Editing a minibinder against an MPN domain-containing protein

The surface this binder covered on its target, an MPN domain-containing protein, took in a loop and strand near the N-terminus, a long helix with a hydrophobic face, and a second helix bearing lysines and ending near an arginine. The binder was 81 residues long and met that surface with its own loops, strands and helices.

Target sequence: MTHSTYRPLFIADSAGGYVEATHDQILSIASVVADLQYANGPTFTDPKLVRGYLSLKLRGRPNEVFMGLFLNSQNRLIEARELFQGTINAAAVYPREIARQALQLNAAGIIIAHNHPSGVPTPSQADNRVTKDLKEVLKFIDVVLLDHFVVGRHEIVSFAESGLL

Starting binder sequence: MKTFKEQIKNAHVTEDGELVEAELEDGTILYVDIVDLLDYIYNYFPGLSEEELKGIMFSLGLSEKRADEILEEVQRRAEER

Structure prediction before any mutation:
Amino acid sequence: MTHSTYRPLFIADSAGGYVEATHDQILSIASVVADLQYANGPTFTDPKLVRGYLSLKLRGRPNEVFMGLFLNSQNRLIEARELFQGTINAAAVYPREIARQALQLNAAGIIIAHNHPSGVPTPSQADNRVTKDLKEVLKFIDVVLLDHFVVGRHEIVSFAESGLL
Amino acid sequence: MKTFKEQIKNAHVTEDGELVEAELEDGTILYVDIVDLLDYIYNYFPGLSEEELKGIMFSLGLSEKRADEILEEVQRRAEER
Repeated sequence: MTHSTYRPLFIADSAGGYVEATHDQILSIASVVADLQYANGPTFTDPKLVRGYLSLKLRGRPNEVFMGLFLNSQNRLIEARELFQGTINAAAVYPREIARQALQLNAAGIIIAHNHPSGVPTPSQADNRVTKDLKEVLKFIDVVLLDHFVVGRHEIVSFAESGLL
Repeated sequence: MKTFKEQIKNAHVTEDGELVEAELEDGTILYVDIVDLLDYIYNYFPGLSEEELKGIMFSLGLSEKRADEILEEVQRRAEER
């Protein structure tokens, strides 16, 4: 349930000043910490960790954003990339470009994710088609599509857990 | 012209797990209390589960012990509301 009042969060500076943080500032700080933490290490072996990361990046975004999380053979994050922003359809998601980036990064696997600005995480027909096409393209270059997450306002849906992968 | 996010040069949770320290490109250093940060995030995203909040804490580099402590405090604050 959304709370009707947020307590303000204050950011302190090194000179002892305080400022009330905006939503953007708070989420940006958390997002940057997460990105720098992942560049140095932890494995994406726990779905809860992946869902937490995706919540920071995609939950509540006003536009559709399609992300790829590129992983090495030990399932450590090499890099997270925003691959497309705007209304997603099969023609706008280019498997050859995703494959090119996977090869550039020497990725062994990829997790893909996008949000629905509507807040409803039900995979669309276009989502299903993109997932199937991408899985086939990546298979030819020995890159595993590990999952596709759809991020809604209240829930994140996994293709793998839903039997759609 | 840079967004606030783009102005962040570096950011991390301190070794004791108490603060986030963010350095901006202009040399300003910002501090945010970690419990306040996670409590804010928990309330900002409707429907965010406690498991997802722990996932966020792990993505920030917090230990399981520290994440459990933070979750307890966040839950206590929610009960007071």

Structures and effects on binding alike came from computer predictions of the interface, and nothing was measured. Each candidate was built on the best design so far, the incumbent, and compared with it.

1. F58L changed a residue in the binder's second helix that rested against target Leu49. The variant's predicted binding outperformed the starting design, making it the incumbent. Leu58 reached both Lys48 and Leu49, while binder Lys54 gained contact with Lys48 and binder Ser59 with Leu49 and Tyr53. The smaller side chain probably let the helix settle closer.

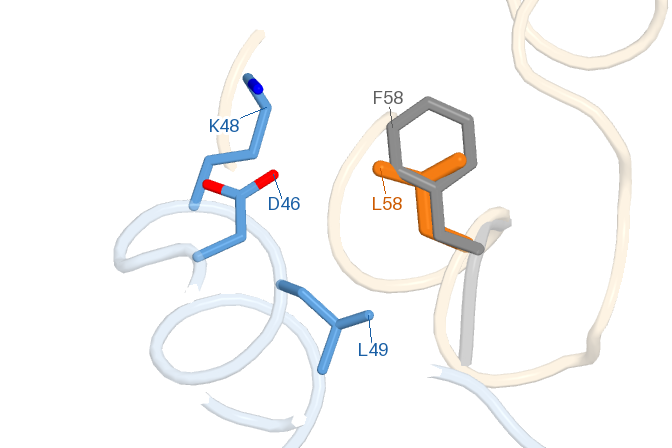
F58L beside target Asp46, Lys48 and Leu49, with the old side chain in gray, the new one in orange and target residues in blue. Dashes in these pictures mark polar contacts in a single prediction; the text goes by what most predictions agree on, which may be fewer bonds.

2. A11F enlarged a residue in the binder's first strand that sat against target Val32. With this edit, predicted binding declined sharply. No reliable bound arrangement emerged, so there were no new contacts to read. Most likely the gap against the target's long helix was too narrow for a ring.

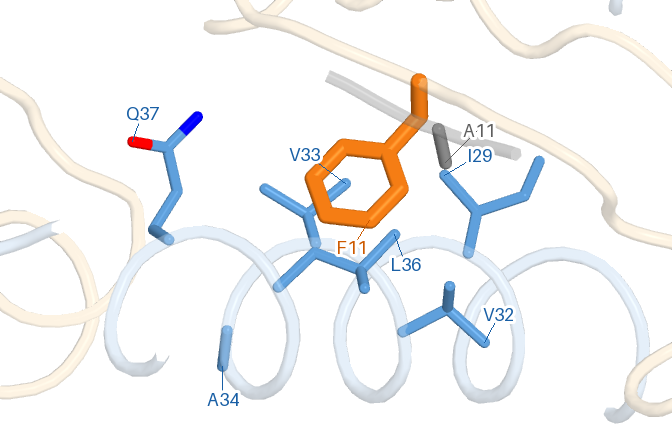
A11F near target Ile29, Val32, Val33 and Leu36.

3. L30A, E52K and R81N came together. Binder Leu30 had touched target Ile11 and Asp13, Glu52 had formed a salt bridge with target Arg59, and Arg81 had sat near the like-charged target Arg7. The predicted effect was strongly unfavorable, and the binder's placement became uncertain. Putting lysine opposite Arg59 was a plausible cause, though the edits could not be separated.

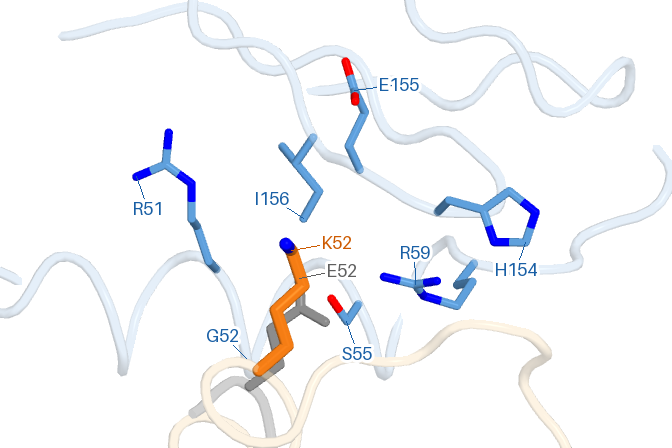
E52K near target Ser55, Arg59 and His154.

4. The next candidate combined A22N, T28S and L60N. Binder Ala22 and Thr28 had only grazed target Ile29 and Asp13, respectively, whereas Leu60 had nestled against target Ala30, Val33 and Ala34. Predicted binding fell far short of the incumbent's, with no dependable model of the complex. Asparagines facing the hydrophobic helix may have given up water without finding suitable partners.

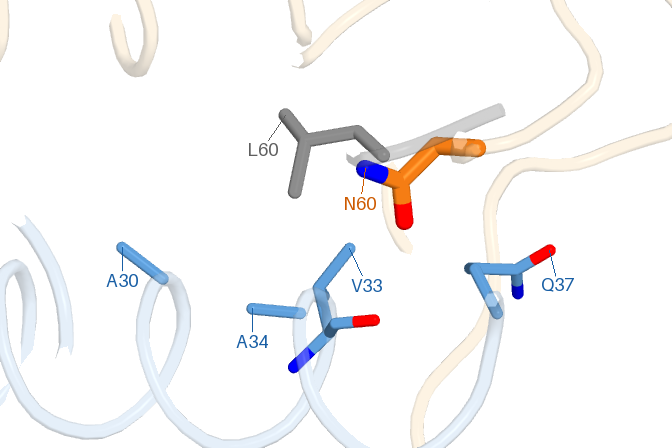
L60N facing target Ala30, Val33, Ala34 and Gln37.

5. F4N, Y31T and I56K altered separate parts of the interface. Binder Phe4 had covered target Gln25, Ser28 and Ile29; Tyr31 had touched Asp13 and Ser14 and made a backbone hydrogen bond with Ala12; and Ile56 had lain on Gly52. When these were introduced, predicted binding dropped steeply and the binder could not be placed with confidence. All replaced largely nonpolar surface with polar or charged groups, so any could have contributed.

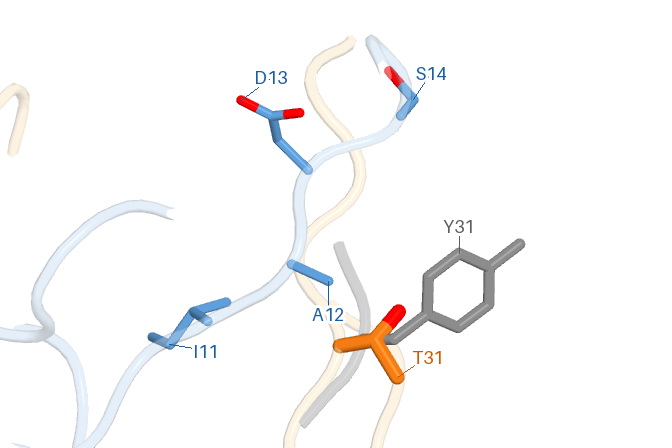
Y31T alongside target Ile11, Ala12, Asp13 and Ser14.

6. I29Y, L37W and L58M followed. Binder Ile29 had paired its backbone with target Ser14, Leu37 had brushed Leu9 and Ile26, and Leu58 had contacted Lys48 and Leu49. The computed effect was very unfavorable. Tyr29 kept the backbone bond, and Trp37 reached target Leu9, Ile29 and Ala30 and hydrogen-bonded to the Ile26 backbone. However, Met58 lost Leu49, and binder Glu51 and Lys54 no longer pressed against Lys48. Extra bulk in one area may have disturbed the fit in another.

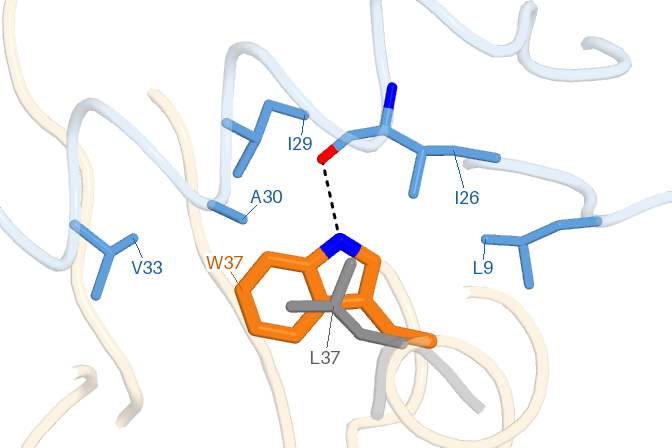
L37W among target Leu9, Ile26, Ile29 and Ala30.

7. A11S added a hydroxyl to the binder alanine touching target Val32. This variant's predicted binding paralleled the incumbent's, and the edit was not kept. Ser11 touched Val32 and Val33 and hydrogen-bonded to the backbone of target Ile29, while binder Leu58 lost Lys48. Taken with A11F, this suggested that size mattered more here than a little polarity.

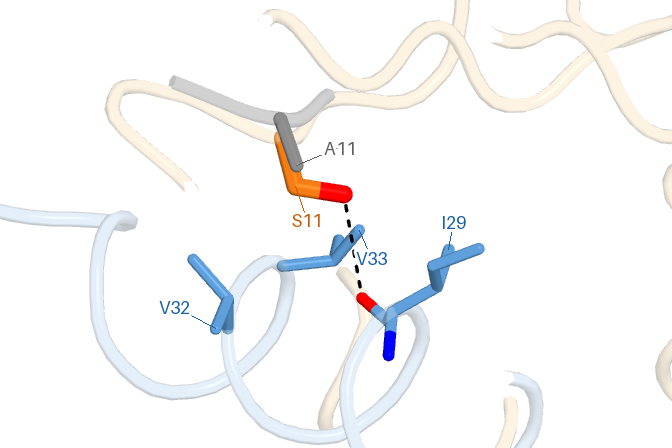
A11S against target Ile29, Val32 and Val33.

8. H12F, G47R and G55E changed binder residues at the margins of contact: His12 near target Val33, Gly47 near Arg59 and His154, and Gly55 near Lys48, Leu49 and Gly52. With these edits, modelled binding declined heavily. Phe12 remained peripheral, Arg47 met His154, and Glu55 met Lys48 and Arg51, but binder Glu51 and Lys54 came away from Lys48. Although glutamate suited the local charge, its bulk may have pushed the helices apart.

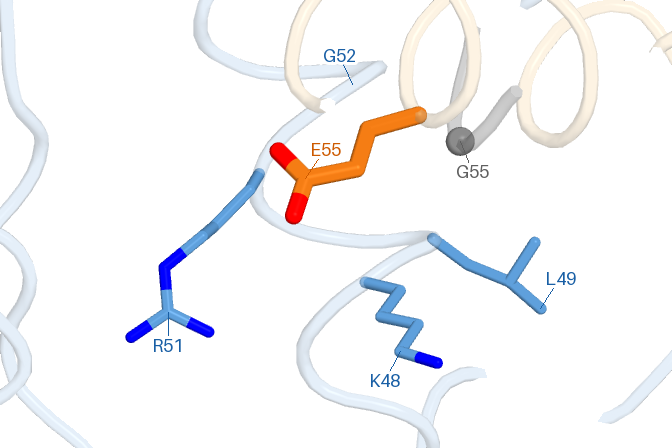
G55E near target Lys48, Leu49, Arg51 and Gly52.

9. I29V, L30D and Y44L came next. Binder Ile29 had shared a backbone bond with target Ser14, Leu30 had touched Ile11 and Asp13, and Tyr44 had rested on His23 and Leu27. The predicted effect was favorable, and this candidate became the incumbent. Leu44 kept the tyrosine's partners, and Asp30 touched Ile11 and hydrogen-bonded to the Ala12 backbone. Val29 had no lasting contact and binder Tyr31 left the target strand, while binder Phe4 gained Ile11 and binder Ala22 closed on target Ile29. The new arrangement seemed to compensate for the lost strand pairing, though no single edit could be credited.

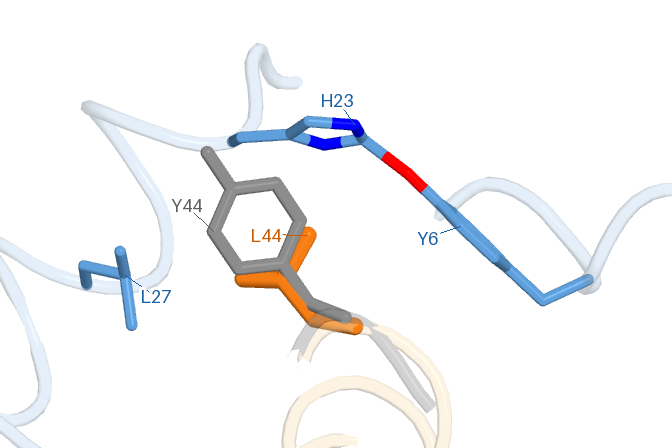
Y44L beside target Tyr6, His23 and Leu27.

10. This candidate carried L37M, N43Q and F45L. Binder Leu37 had lightly touched target Leu9 and Ile26, Asn43 had contacted Tyr6, and Phe45 had spanned Leu27 and Arg59. Its predicted binding outperformed the incumbent's, and all three edits were carried forward. Met37 reached target Ile29, Gln43 added a backbone hydrogen bond to Tyr6, and Leu45 kept Leu27. Binder Pro46 gained Arg59 and Gly60, and binder Ile56 gained Leu56. Together, a flexible methionine and a smaller residue at 45 may have allowed closer seating.

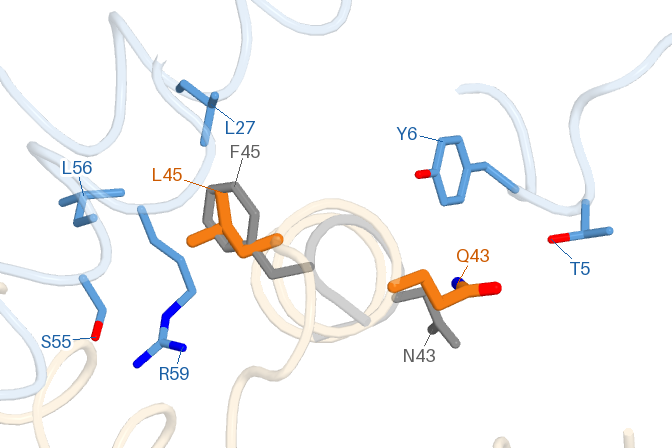
F45L and N43Q with target Tyr6, Leu27, Leu56 and Arg59.

11. V13K, D30Y and L45M were tried together. Binder Val13 had skimmed target Val33, Asp30 had touched Ile11 and bonded to the Ala12 backbone, and Leu45 had sat on Leu27. Once they were introduced, predicted binding declined. Lys13 stayed peripheral, Tyr30 touched Ile11 and Asp13 without the hydrogen bond, and Met45 traded Leu27 for Arg59. Strand pairing returned, but binder Phe4, Ala11 and Met37 each lost a hydrophobic partner, which probably outweighed it.

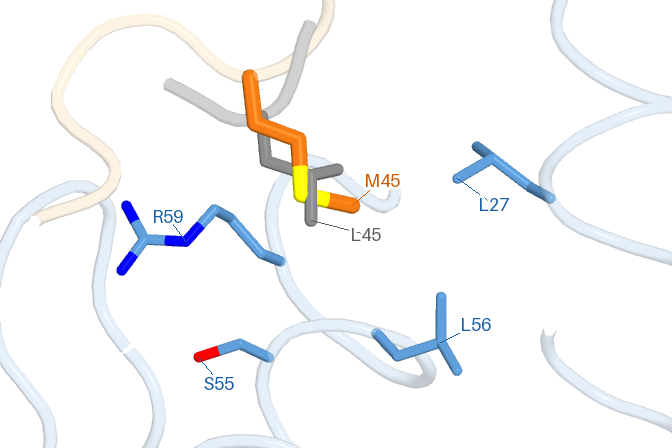
L45M near target Leu27, Leu56 and Arg59.

12. P46H, I56F and E64S all faced the region around the target's second helix. Binder Pro46 had touched target Arg59, Gly60 and Arg153, Ile56 had touched Gly52 and Leu56, and Glu64 had formed a salt bridge with Lys48 while lying near Asp46. The predicted effect was severely unfavorable, leaving no trustworthy bound structure. A looser loop, crowding at Gly52 and the missing salt bridge were all possible causes.

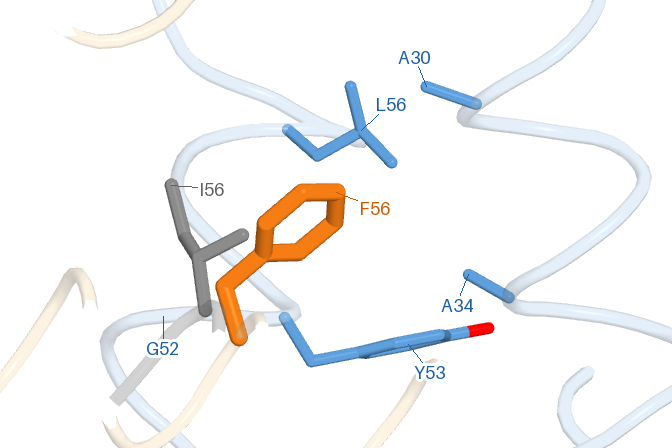
I56F facing target Gly52, Tyr53 and Leu56.

13. G55A added just a methyl group where the binder passed close to target Lys48, Leu49 and Gly52. Predicted binding underperformed the incumbent's by a wide margin. Ala55 itself still made only glancing contact, yet binder Glu51 and Lys54 lost Lys48, and Ser59 lost its backbone hydrogen bond to target Gln37. The same losses at Lys48 had accompanied G55E, suggesting that glycine let the helices approach closely.

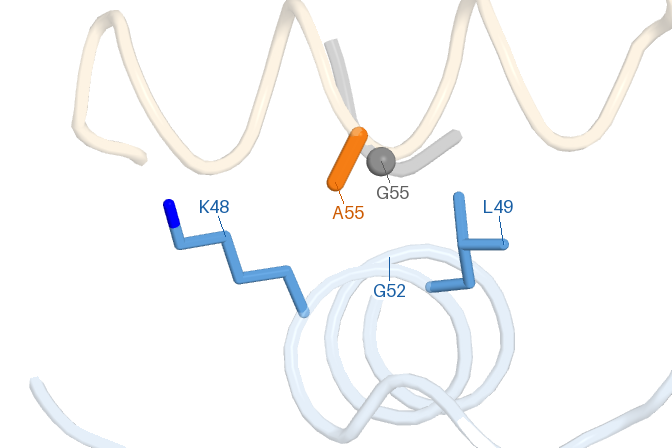
G55A next to target Lys48, Leu49 and Gly52.

14. L45I, L48Y and L58M replaced binder leucines that had touched, in order, target Leu27, Arg59, and the Lys48 and Leu49 pair. With these in place, computed binding declined. Tyr48 touched Ser55 and Arg59, and Met58 added Asp46 to its partners, but Ile45 made no stable contact and binder Pro46 lost Arg59 and Gly60. A poorer fit of the loop around residues 45 to 48 seemed a likely explanation.

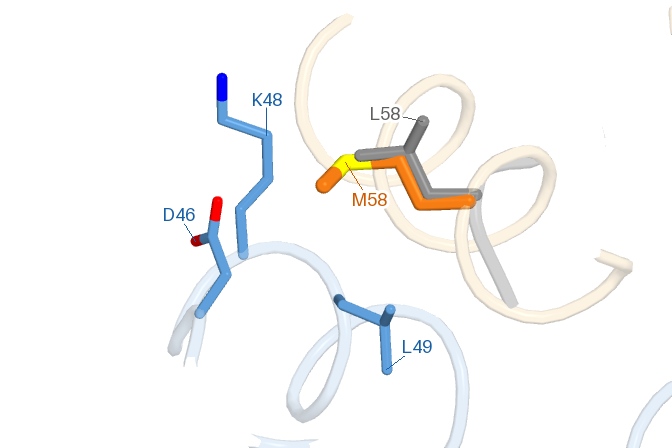
L58M by target Asp46, Lys48 and Leu49.

15. L48Q put an amide in place of the binder loop leucine lying against target Arg59. The predicted effect was unfavorable. Gln48 held no consistent contact, binder Leu45 lost Leu27, and Pro46 lost Gly60, although Pro46 gained His154 and Glu52 bonded to Ser55. Leucine had probably steadied the loop by leaning on the nonpolar part of the arginine.

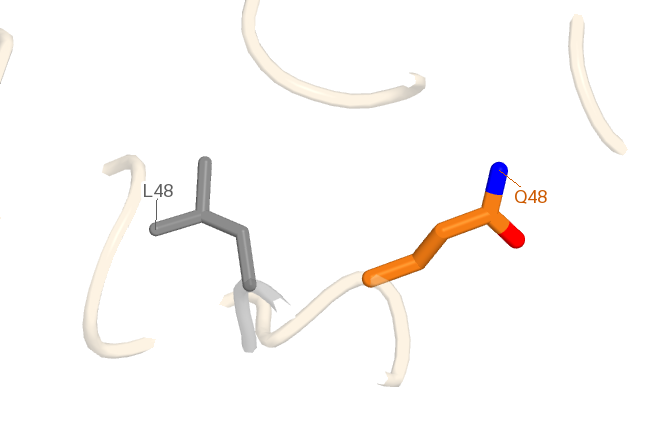
L48Q, with the old binder laid onto the new pose and no target residue close enough to be drawn.

16. D30E lengthened the binder aspartate that touched target Ile11 and bonded to the Ala12 backbone. The variant's expected binding matched the incumbent's, and aspartate stayed. Glu30 preserved both interactions and also rested against Ala12, so either carboxylate apparently could do the job.

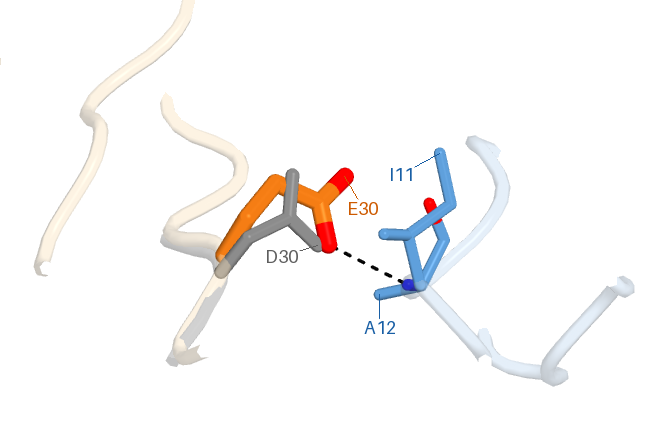
D30E beside target Ile11 and Ala12.

17. V20Y enlarged a residue in the binder's second strand that had scarcely reached target Ile29 and Val33. When it was introduced, predicted binding declined greatly. Tyr20 pressed on Val33 and the backbone pairing with target Ala12 and Ser14 reappeared, but binder Phe4 lost Ile11, Ala11 lost Val33, and Asp30 lost its hydrogen bond. The ring probably wedged the binder's sheet into a different position.

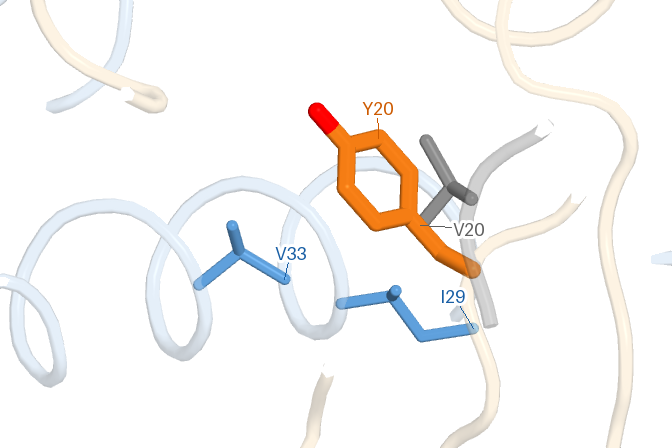
V20Y against target Ile29 and Val33.

18. A22K, V32M and E52K were combined. Binder Ala22 had contacted target Ile29, Val32 had grazed Leu9, and Glu52 had paired with Arg59. The predicted effect was highly unfavorable, and no convincing complex was modelled. Lysine against a hydrophobic residue and lysine opposite arginine were both plausible liabilities, but neither was tested alone.

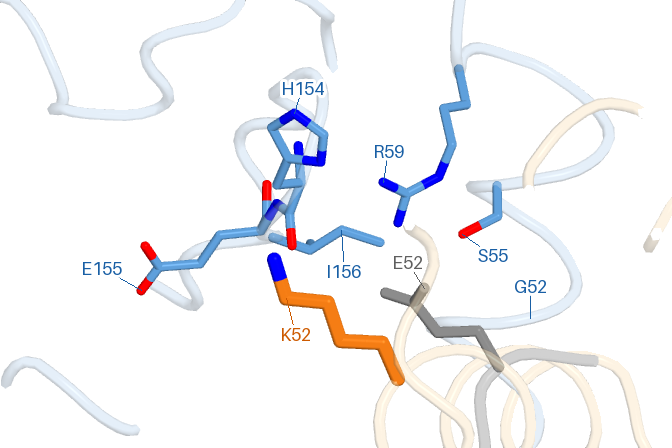
E52K near target Ser55, Arg59 and His154, with the variant laid onto the earlier design's pose.

The best design overall was candidate 10, carrying I29V, L30D, L37M, N43Q, Y44L, F45L and F58L. Its predicted binding was far better than the starting design's, and its interface was modelled with confidence.

Final binder sequence: MKTFKEQIKNAHVTEDGELVEAELEDGTVDYVDIVDMLDYIYQLLPGLSEEELKGIMLSLGLSEKRADEILEEVQRRAEER

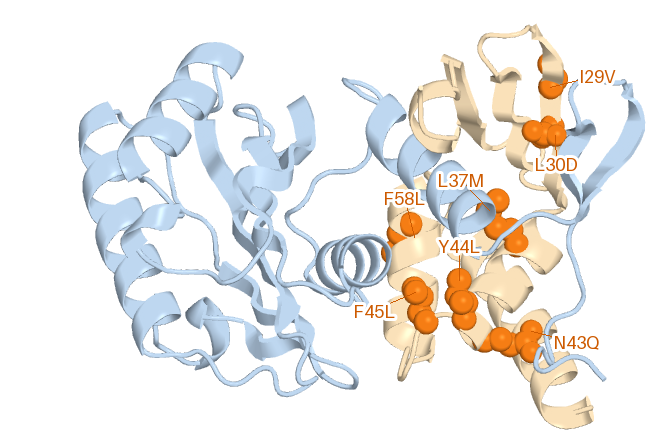
The final complex, with the target in pale blue, the binder in pale orange and the side chains that differ from the start as orange spheres.

On the target's long helix, the predictions favored close hydrophobic coverage: binder Phe4, Ile8 and Met37 at Ile29, Tyr40 at His23 and Ile26, Leu44 and Leu45 at Leu27, and Leu60 at Ala30, Val33 and Ala34. Along the target strand, they accepted aspartate or glutamate at binder position 30, bonding to the Ala12 backbone, and did not require strand pairing.

Around the target's second helix, they favored leucine over phenylalanine at binder position 58, leucine over glutamine at 48, and glycine at 55. The best design also kept Pro46, Ile56, and the salt bridges from Glu52 to target Arg59 and from Glu64 to target Lys48, though those positions were only changed in combinations.

Above all, the predictions argued against added bulk at tight spots: aromatic rings at binder positions 11 and 20, and even a methyl group at 55. Less certainly, they disfavored lysine opposite Arg59 and polar replacements at positions 4, 22, 56 and 60, where the target was best met by snug nonpolar side chains.